Interviewer: How does a nanobody grip a helical surface that mixes charged and greasy side chains? The target is a bacterial DUF5615 domain-containing protein.

Target: MPHTVYLDDCSDDNLLIARIKQAGHDVISPRGIGTAGIDDRDHLEYAARHRLVLLTHNPQDFIDLHELWKMHERQHSGILLVYRDNNPSKDMTAADIVEALEKLLASGLPIENTVNTLNHWR

Starting nanobody: QVKLEESGGGLVQAGRSLRLSCAASEHNFSTYTMGWFRQAPGKERESVAVIFSRSGRISYADSVKGRFTISRDNAKKTLYLQMNSLKPEDTAVYYCAAVSILYGEPASWGQGTQVTVSS

Predicted structure:
Amino acid sequence: MPHTVYLDDCSDDNLLIARIKQAGHDVISPRGIGTAGIDDRDHLEYAARHRLVLLTHNPQDFIDLHELWKMHERQHSGILLVYRDNNPSKDMTAADIVEALEKLLASGLPIENTVNTLNHWR
Amino acid sequence: QVKLEESGGGLVQAGRSLRLSCAASEHNFSTYTMGWFRQAPGKERESVAVIFSRSGRISYADSVKGRFTISRDNAKKTLYLQMNSLKPEDTAVYYCAAVSILYGEPASWGQGTQVTVSS
Repeated sequence: MPHTVYLDDCSDDNLLIARIKQAGHDVISPRGIGTAGIDDRDHLEYAARHRLVLLTHNPQDFIDLHELWKMHERQHSGILLVYRDNNPSKDMTAADIVEALEKLLASGLPIENTVNTLNHWR
Repeated sequence: QVKLEESGGGLVQAGRSLRLSCAASEHNFSTYTMGWFRQAPGKERESVAVIFSRSGRISYADSVKGRFTISRDNAKKTLYLQMNSLKPEDTAVYYCAAVSILYGEPASWGQGTQVTVSS
């Protein structure tokens, strides 16, 4: 099923955007809608309000937000984490990210209100 | 499901201090993000202070920064809130809350402890 992916600032990369579109998913970038440079909290609020799945290369900040939101009984449409080691031989490429996303979506697992680490879906 | 019991509330004069405790029942206490929330009559419940289990970051509401200190003792499975320089505006029921990303459950809450600050 198609999903609309919202990228945070650290994930707002033209190659990643192109690969997500080529895979048949809609994608929204902060540069494209005027949210570039806002706080991580505000990115998550935007994604949740518009029912977008958030993808980030800043895992810890969004894990903290997810836990805080659960304490406030707030809901979101899903958070996708990508961890980096700053090592090109180990880090996920845009193609790797899209392949992992496709595997996660094909699994049938619920995405809403969950946090998923795409590295585990390689 | 973690069970939480708050204690240490009471009536106190403005400018004085109180220390709240929250005892937890769970062996994996250190995996929980925990915090103190408060609710004054007629107001929405608000976050006071939170310790994030994975990052170790601590977040405070602006209204309590510099006066309140959150801490935890994993060996005693207890969360604390040291409240100094108390003001009448701090009057509220204080709740302890816990959540972990490792579990898909909603946050767990204590029953609350009343703090009343007289002028």

Designer: All structures and binding outcomes here are computed, not measured. Numbering is sequential along each chain. Changed residues are the binder's; those they touch are the target's.

Interviewer: In CDR2, Val50 grazes Leu68, and Phe52 rests on Asp64 and Leu68. Does Val50 to Ile with Phe52 to Asn reduce affinity?

Designer: Yes, predicted affinity drops sharply, and no reliable pose emerges. Losing the aromatic cover over Leu68 may contribute.

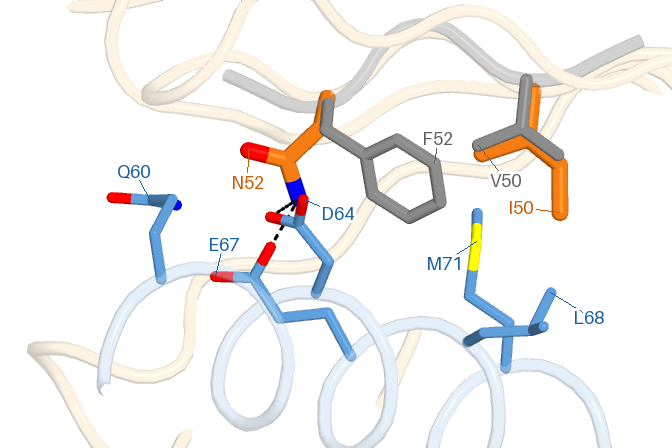
Phe52 to Asn and Val50 to Ile near target Asp64 and Leu68, with old side chains gray, new ones orange and target residues blue. Each close-up shows one of several predicted models, with close polar atoms joined by dashes; the description keeps to bonds found in a majority of the models.

Interviewer: Ser55 in CDR2 touches Gln60 and hydrogen-bonds to Asp64. Is Ser55 to Thr an upgrade?

Designer: No, it's a large predicted downgrade, with no convincing pose. The extra methyl may fit poorly in this version of the loop.

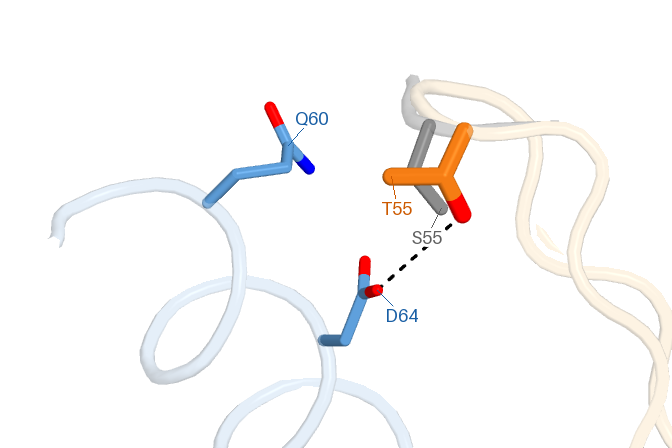
Ser55 to Thr near target Gln60 and Asp64.

Interviewer: Phe52 covers Asp64 and Leu68, Arg57 salt-bridges Asp64, and CDR3's Gly104 skims Lys70. Sort Phe52 to Leu, Arg57 to Ser and Gly104 to Thr, together: stronger, weaker or unchanged?

Designer: About unchanged, as modelled. Leu52 keeps both contacts. The salt bridge and some packing on target Gln60 and Met71 go, perhaps offset by gains at Leu68 and His72.

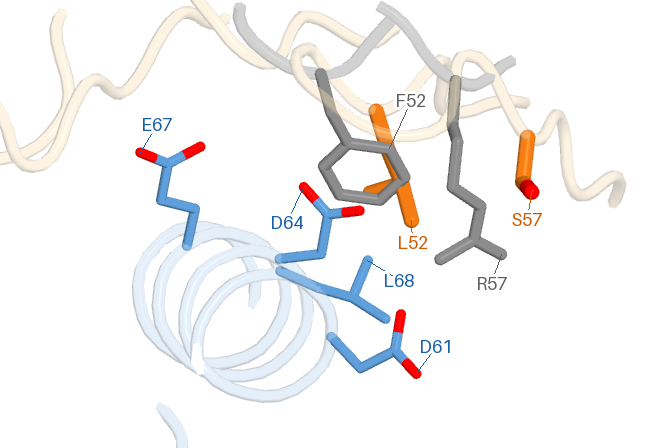
Phe52 to Leu and Arg57 to Ser near target Asp64 and Leu68.

Interviewer: Consider Arg54 to Lys, Arg57 to Lys and Glu105 to Arg. Arg54 brushes Gln60 and Ile63, Arg57 pairs with Asp64, and Glu105 grazes Lys70. Is binding raised, lowered or preserved?

Designer: Greatly lowered in the prediction, with no clear pose. Arg105 might repel target Lys70, but its effect isn't isolated.

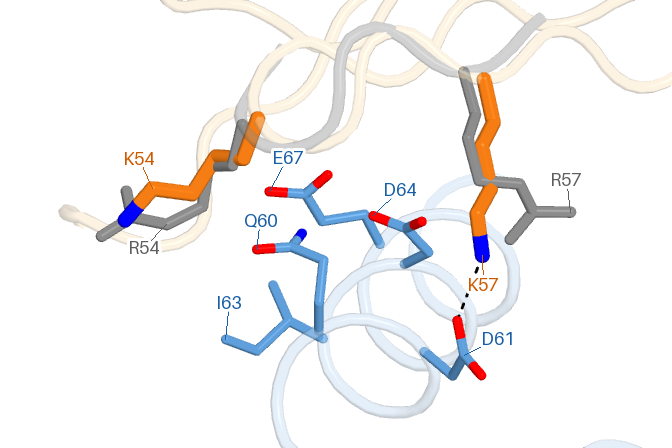
Arg54 and Arg57 to Lys near target Gln60, Ile63 and Asp64.

Interviewer: Ser55 bonds to Asp64, while CDR3's Ser100 brushes Glu67. How would the binder fare with Ser55 to Gly and Ser100 to Val?

Designer: Much worse than the start, by prediction, and its placement is uncertain. Losing the hydroxyl that meets Asp64 may matter.

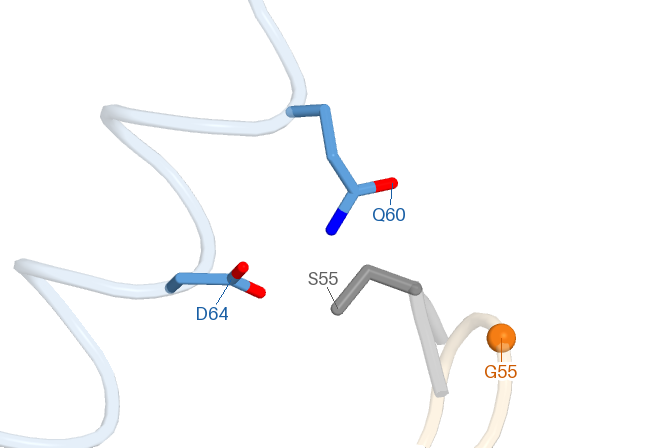
Ser55 to Gly near target Gln60 and Asp64.

Interviewer: Val99 in CDR3 lies against Glu67, Lys70 and Met71. Does Val99 to Ala reduce affinity?

Designer: No, predicted affinity rises greatly, making this the best design so far. Ala99 keeps those contacts, and binder Ser53 gains a hydrogen bond to Glu67, though Arg57 loses its salt bridge. A smaller side chain probably lets the helix settle closer.

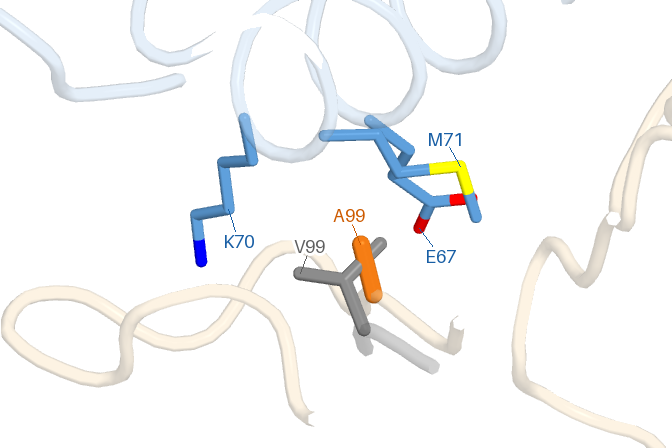
Val99 to Ala near target Glu67, Lys70 and Met71.

Interviewer: CDR1's Thr33 bonds to Glu67 and touches Met71, Arg54 now salt-bridges Glu67, and Ala99 sits against the helix. Is combining Thr33 to Ser, Arg54 to Ser and Ala99 to Val an upgrade?

Designer: No, it's a steep predicted downgrade, without a dependable pose. Restoring valine plausibly undoes the gain, and either serine could add to the cost.

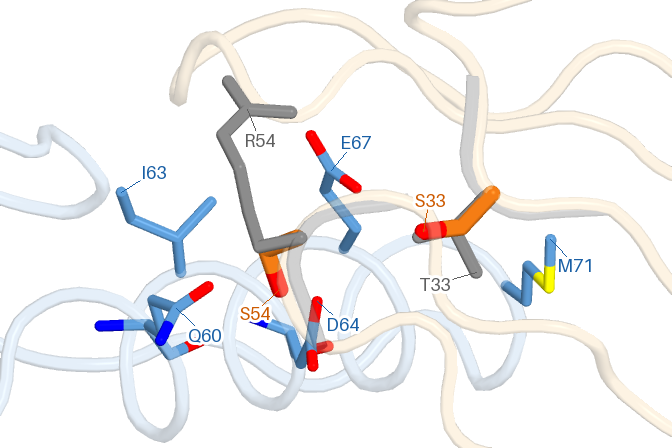
Arg54 and Thr33 to Ser, overlaid on the earlier pose, near target Asp64, Glu67 and Met71.

Interviewer: In CDR3, Ile101 touches Ile63 and its backbone bonds to Glu67; Pro106 has no lasting contact. Is Ile101 to Val with Pro106 to Gly stronger, weaker or unchanged?

Designer: Stronger, as predicted, so both carry forward. Val101 keeps those contacts and adds His66 and Val115, while Gly106 skims Lys70. The loop may reseat, through either change or both.

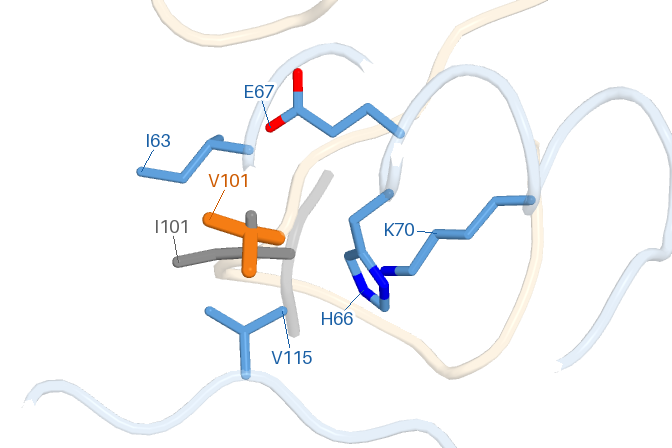
Ile101 to Val near target Ile63, His66 and Val115.

Interviewer: Consider Phe52 to Arg, where the ring covers Asp64 and Leu68, with Ala107 to Met, where CDR3 meets Met71. Do they raise, lower or preserve binding?

Designer: They lower predicted binding severely, leaving no credible pose. Charge beside greasy Leu68, or bulk against Met71, could be responsible.

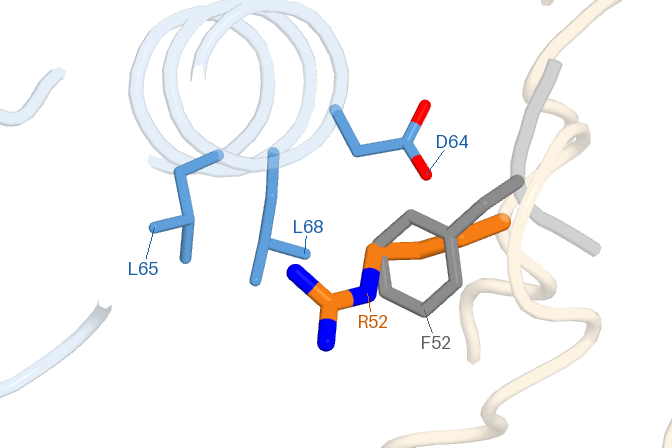
Phe52 to Arg near target Asp64, Leu65 and Leu68.

Interviewer: Arg54 lies along Gln60, Ile63 and Asp64, and Ser55 bonds to Asp64. How would Arg54 to Asn with Ser55 to Thr fare?

Designer: It's expected to be on par with the best design so far, and isn't kept. Asn54 hydrogen-bonds to Asp64 and Glu67 and Thr55 adds packing, but binder Ser53 loses its backbone bond to Asp64. These may cancel. Threonine's effect here seems to depend on its surroundings.

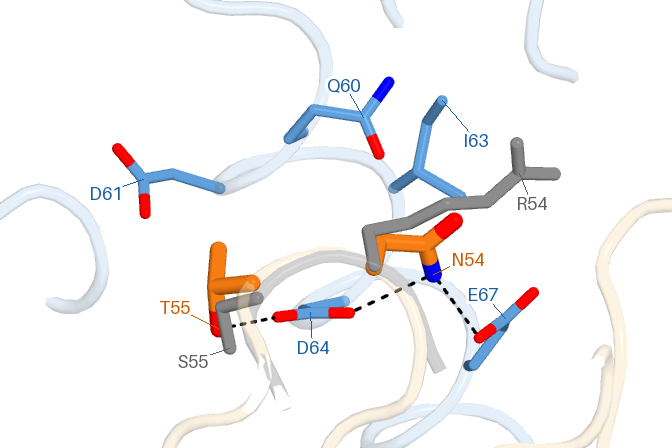
Arg54 to Asn and Ser55 to Thr near target Asp64 and Glu67.

Interviewer: Thr33 hydrogen-bonds to Glu67 and contacts Met71. Does Thr33 to Ile reduce affinity?

Designer: Yes, computed affinity falls steeply, and the pose becomes unreliable. Isoleucine probably crowds the carboxylate while offering it no hydroxyl.

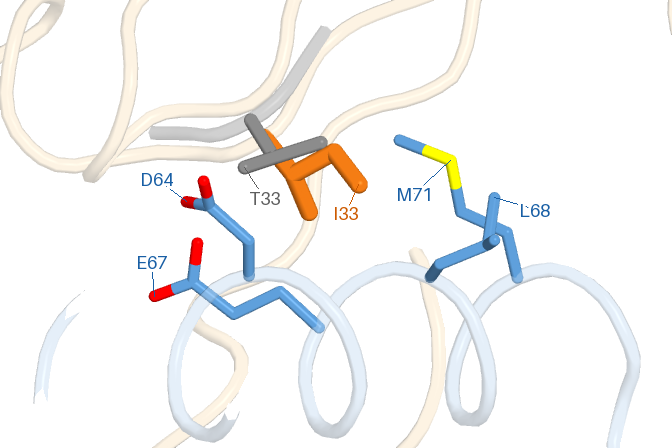
Thr33 to Ile, overlaid on the earlier pose, near target Glu67 and Met71.

Interviewer: Ser53 bonds to Asp64 and Glu67, while Arg54 and Ser55 both hold Asp64. Is Ser53 to Ala with Arg54 to Asn and Ser55 to Thr an upgrade?

Designer: Yes, a predicted upgrade, and all three are kept. Asn54 and Thr55 make the contacts seen when that pair was neutral, so Ala53 makes the difference in this setting. It hardly reaches the target, so contacts don't explain the gain.

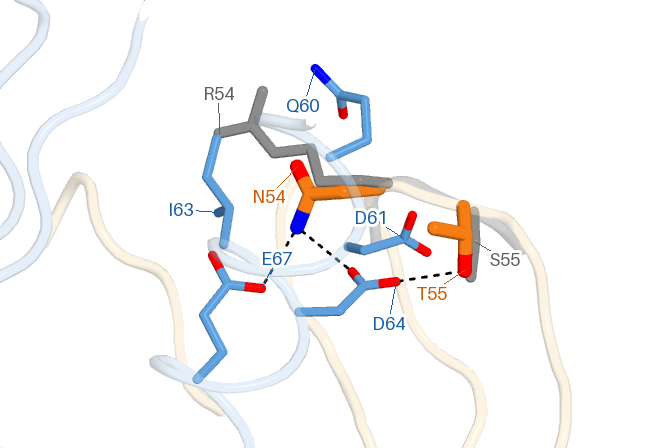
Arg54 to Asn and Ser55 to Thr near target Gln60, Asp61 and Asp64.

Interviewer: Val101 nestles against Ile63, His66 and Val115. Where does Val101 to Leu belong: stronger, weaker or unchanged?

Designer: Essentially unchanged in the model, so valine stays. Leu101 loses His66 but retains Ile63, Val115 and the backbone bond to Glu67, which may suffice.

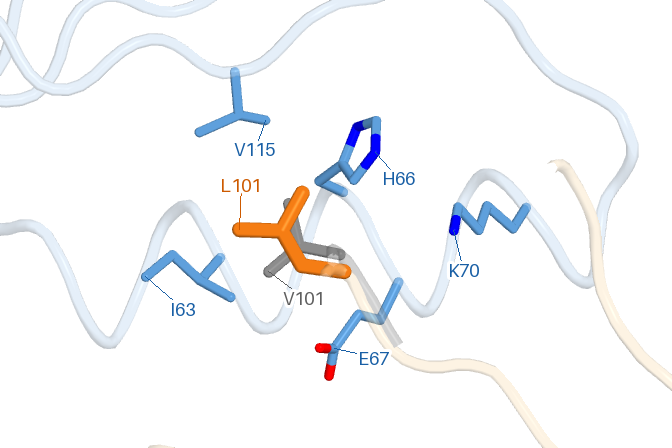
Val101 to Leu near target Ile63, His66 and Val115.

Interviewer: Consider Gly35 to Phe, Asn54 to Tyr and Glu105 to Tyr. CDR1's Gly35 skims Met71, Asn54 bonds to Asp64 and Glu67, and Glu105 grazes Lys70. Does binding rise, fall or hold?

Designer: Predicted binding falls heavily, with no trustworthy pose. Three added rings may overcrowd the interface.

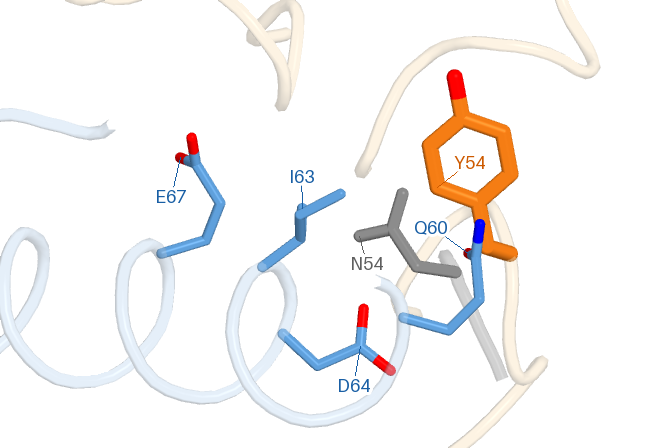
Asn54 to Tyr near target Asp64 and Glu67.

Interviewer: With Phe52 on Asp64 and Leu68, Asn54 bonding to Asp64 and Glu67, and Glu105 beside Lys70, how would Phe52 to Leu, Asn54 to Tyr and Glu105 to Asn fare together?

Designer: Far worse, by prediction, and the pose is unresolved. Leu52 is tolerated in an earlier variant, so suspicion falls on Tyr54, though it never appears alone.

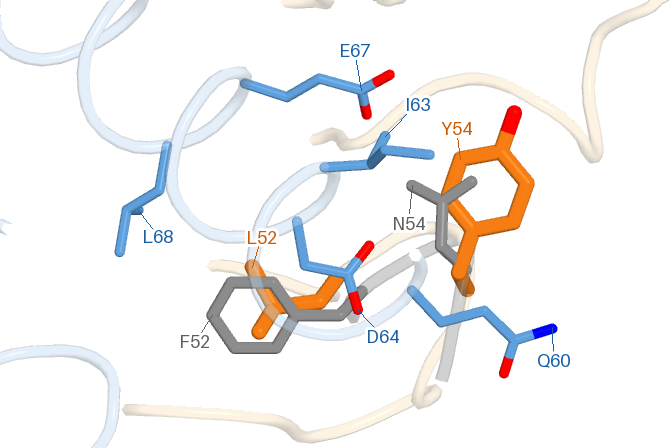
Asn54 to Tyr and Phe52 to Leu near target Asp64, Glu67 and Leu68.

Interviewer: Thr55 contacts Gln60, Asp61 and Asp64, Glu105 brushes Lys70, and Ala107 meets Met71. Do Thr55 to Arg, Glu105 to Tyr and Ala107 to Val reduce affinity?

Designer: Yes, predicted affinity drops greatly, leaving no settled pose. Despite its complementary charge, arginine may be too long to replace threonine's hydrogen bond; the other changes could also hurt.

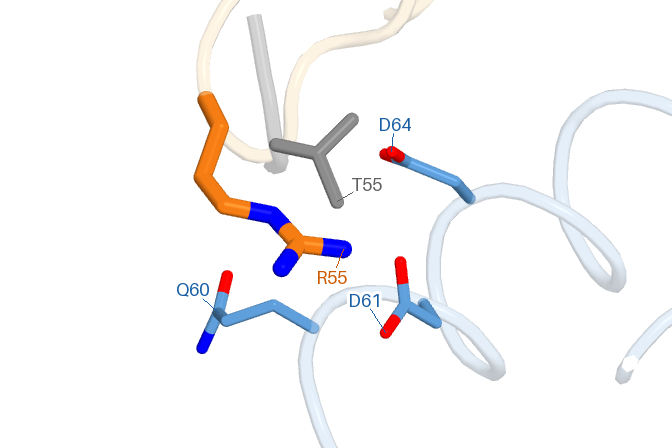
Thr55 to Arg, overlaid on the earlier pose, near target Gln60, Asp61 and Asp64.

Interviewer: Which design is best overall?

Designer: The one carrying Ala53, Asn54, Thr55, Ala99, Val101 and Gly106. Its interface is confidently modelled, and it is predicted to bind far better than the start.

Its sequence: QVKLEESGGGLVQAGRSLRLSCAASEHNFSTYTMGWFRQAPGKERESVAVIFANTGRISYADSVKGRFTISRDNAKKTLYLQMNSLKPEDTAVYYCAAASVLYGEGASWGQGTQVTVSS

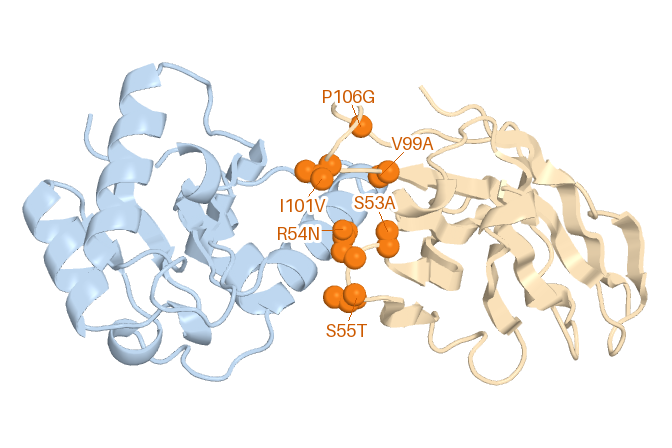
The final complex, with the target pale blue, the binder pale orange and side chains that differ from the start as orange spheres.

Interviewer: What does this target want from a binder?

Designer: The predictions favor compact hydrogen-bond donors facing target Asp64 and Glu67: binder Thr33, Asn54 and Thr55, with alanine at 53. They favor small Ala99 against the helix, an aliphatic residue at 101 against target Ile63 and Val115, and a hydrophobic one at 52 over Leu68. Binder Phe37, Ala107 and Trp109 surround target Met71, while the CDR3 backbone bonds to Glu67 and Lys70.

They disfavor isoleucine at binder position 33 and extra bulk at 99. Less certainly, since these changes come in combinations, they also argue against polar residues at 52, tyrosine at 54, glycine or arginine at 55, and larger side chains at 107.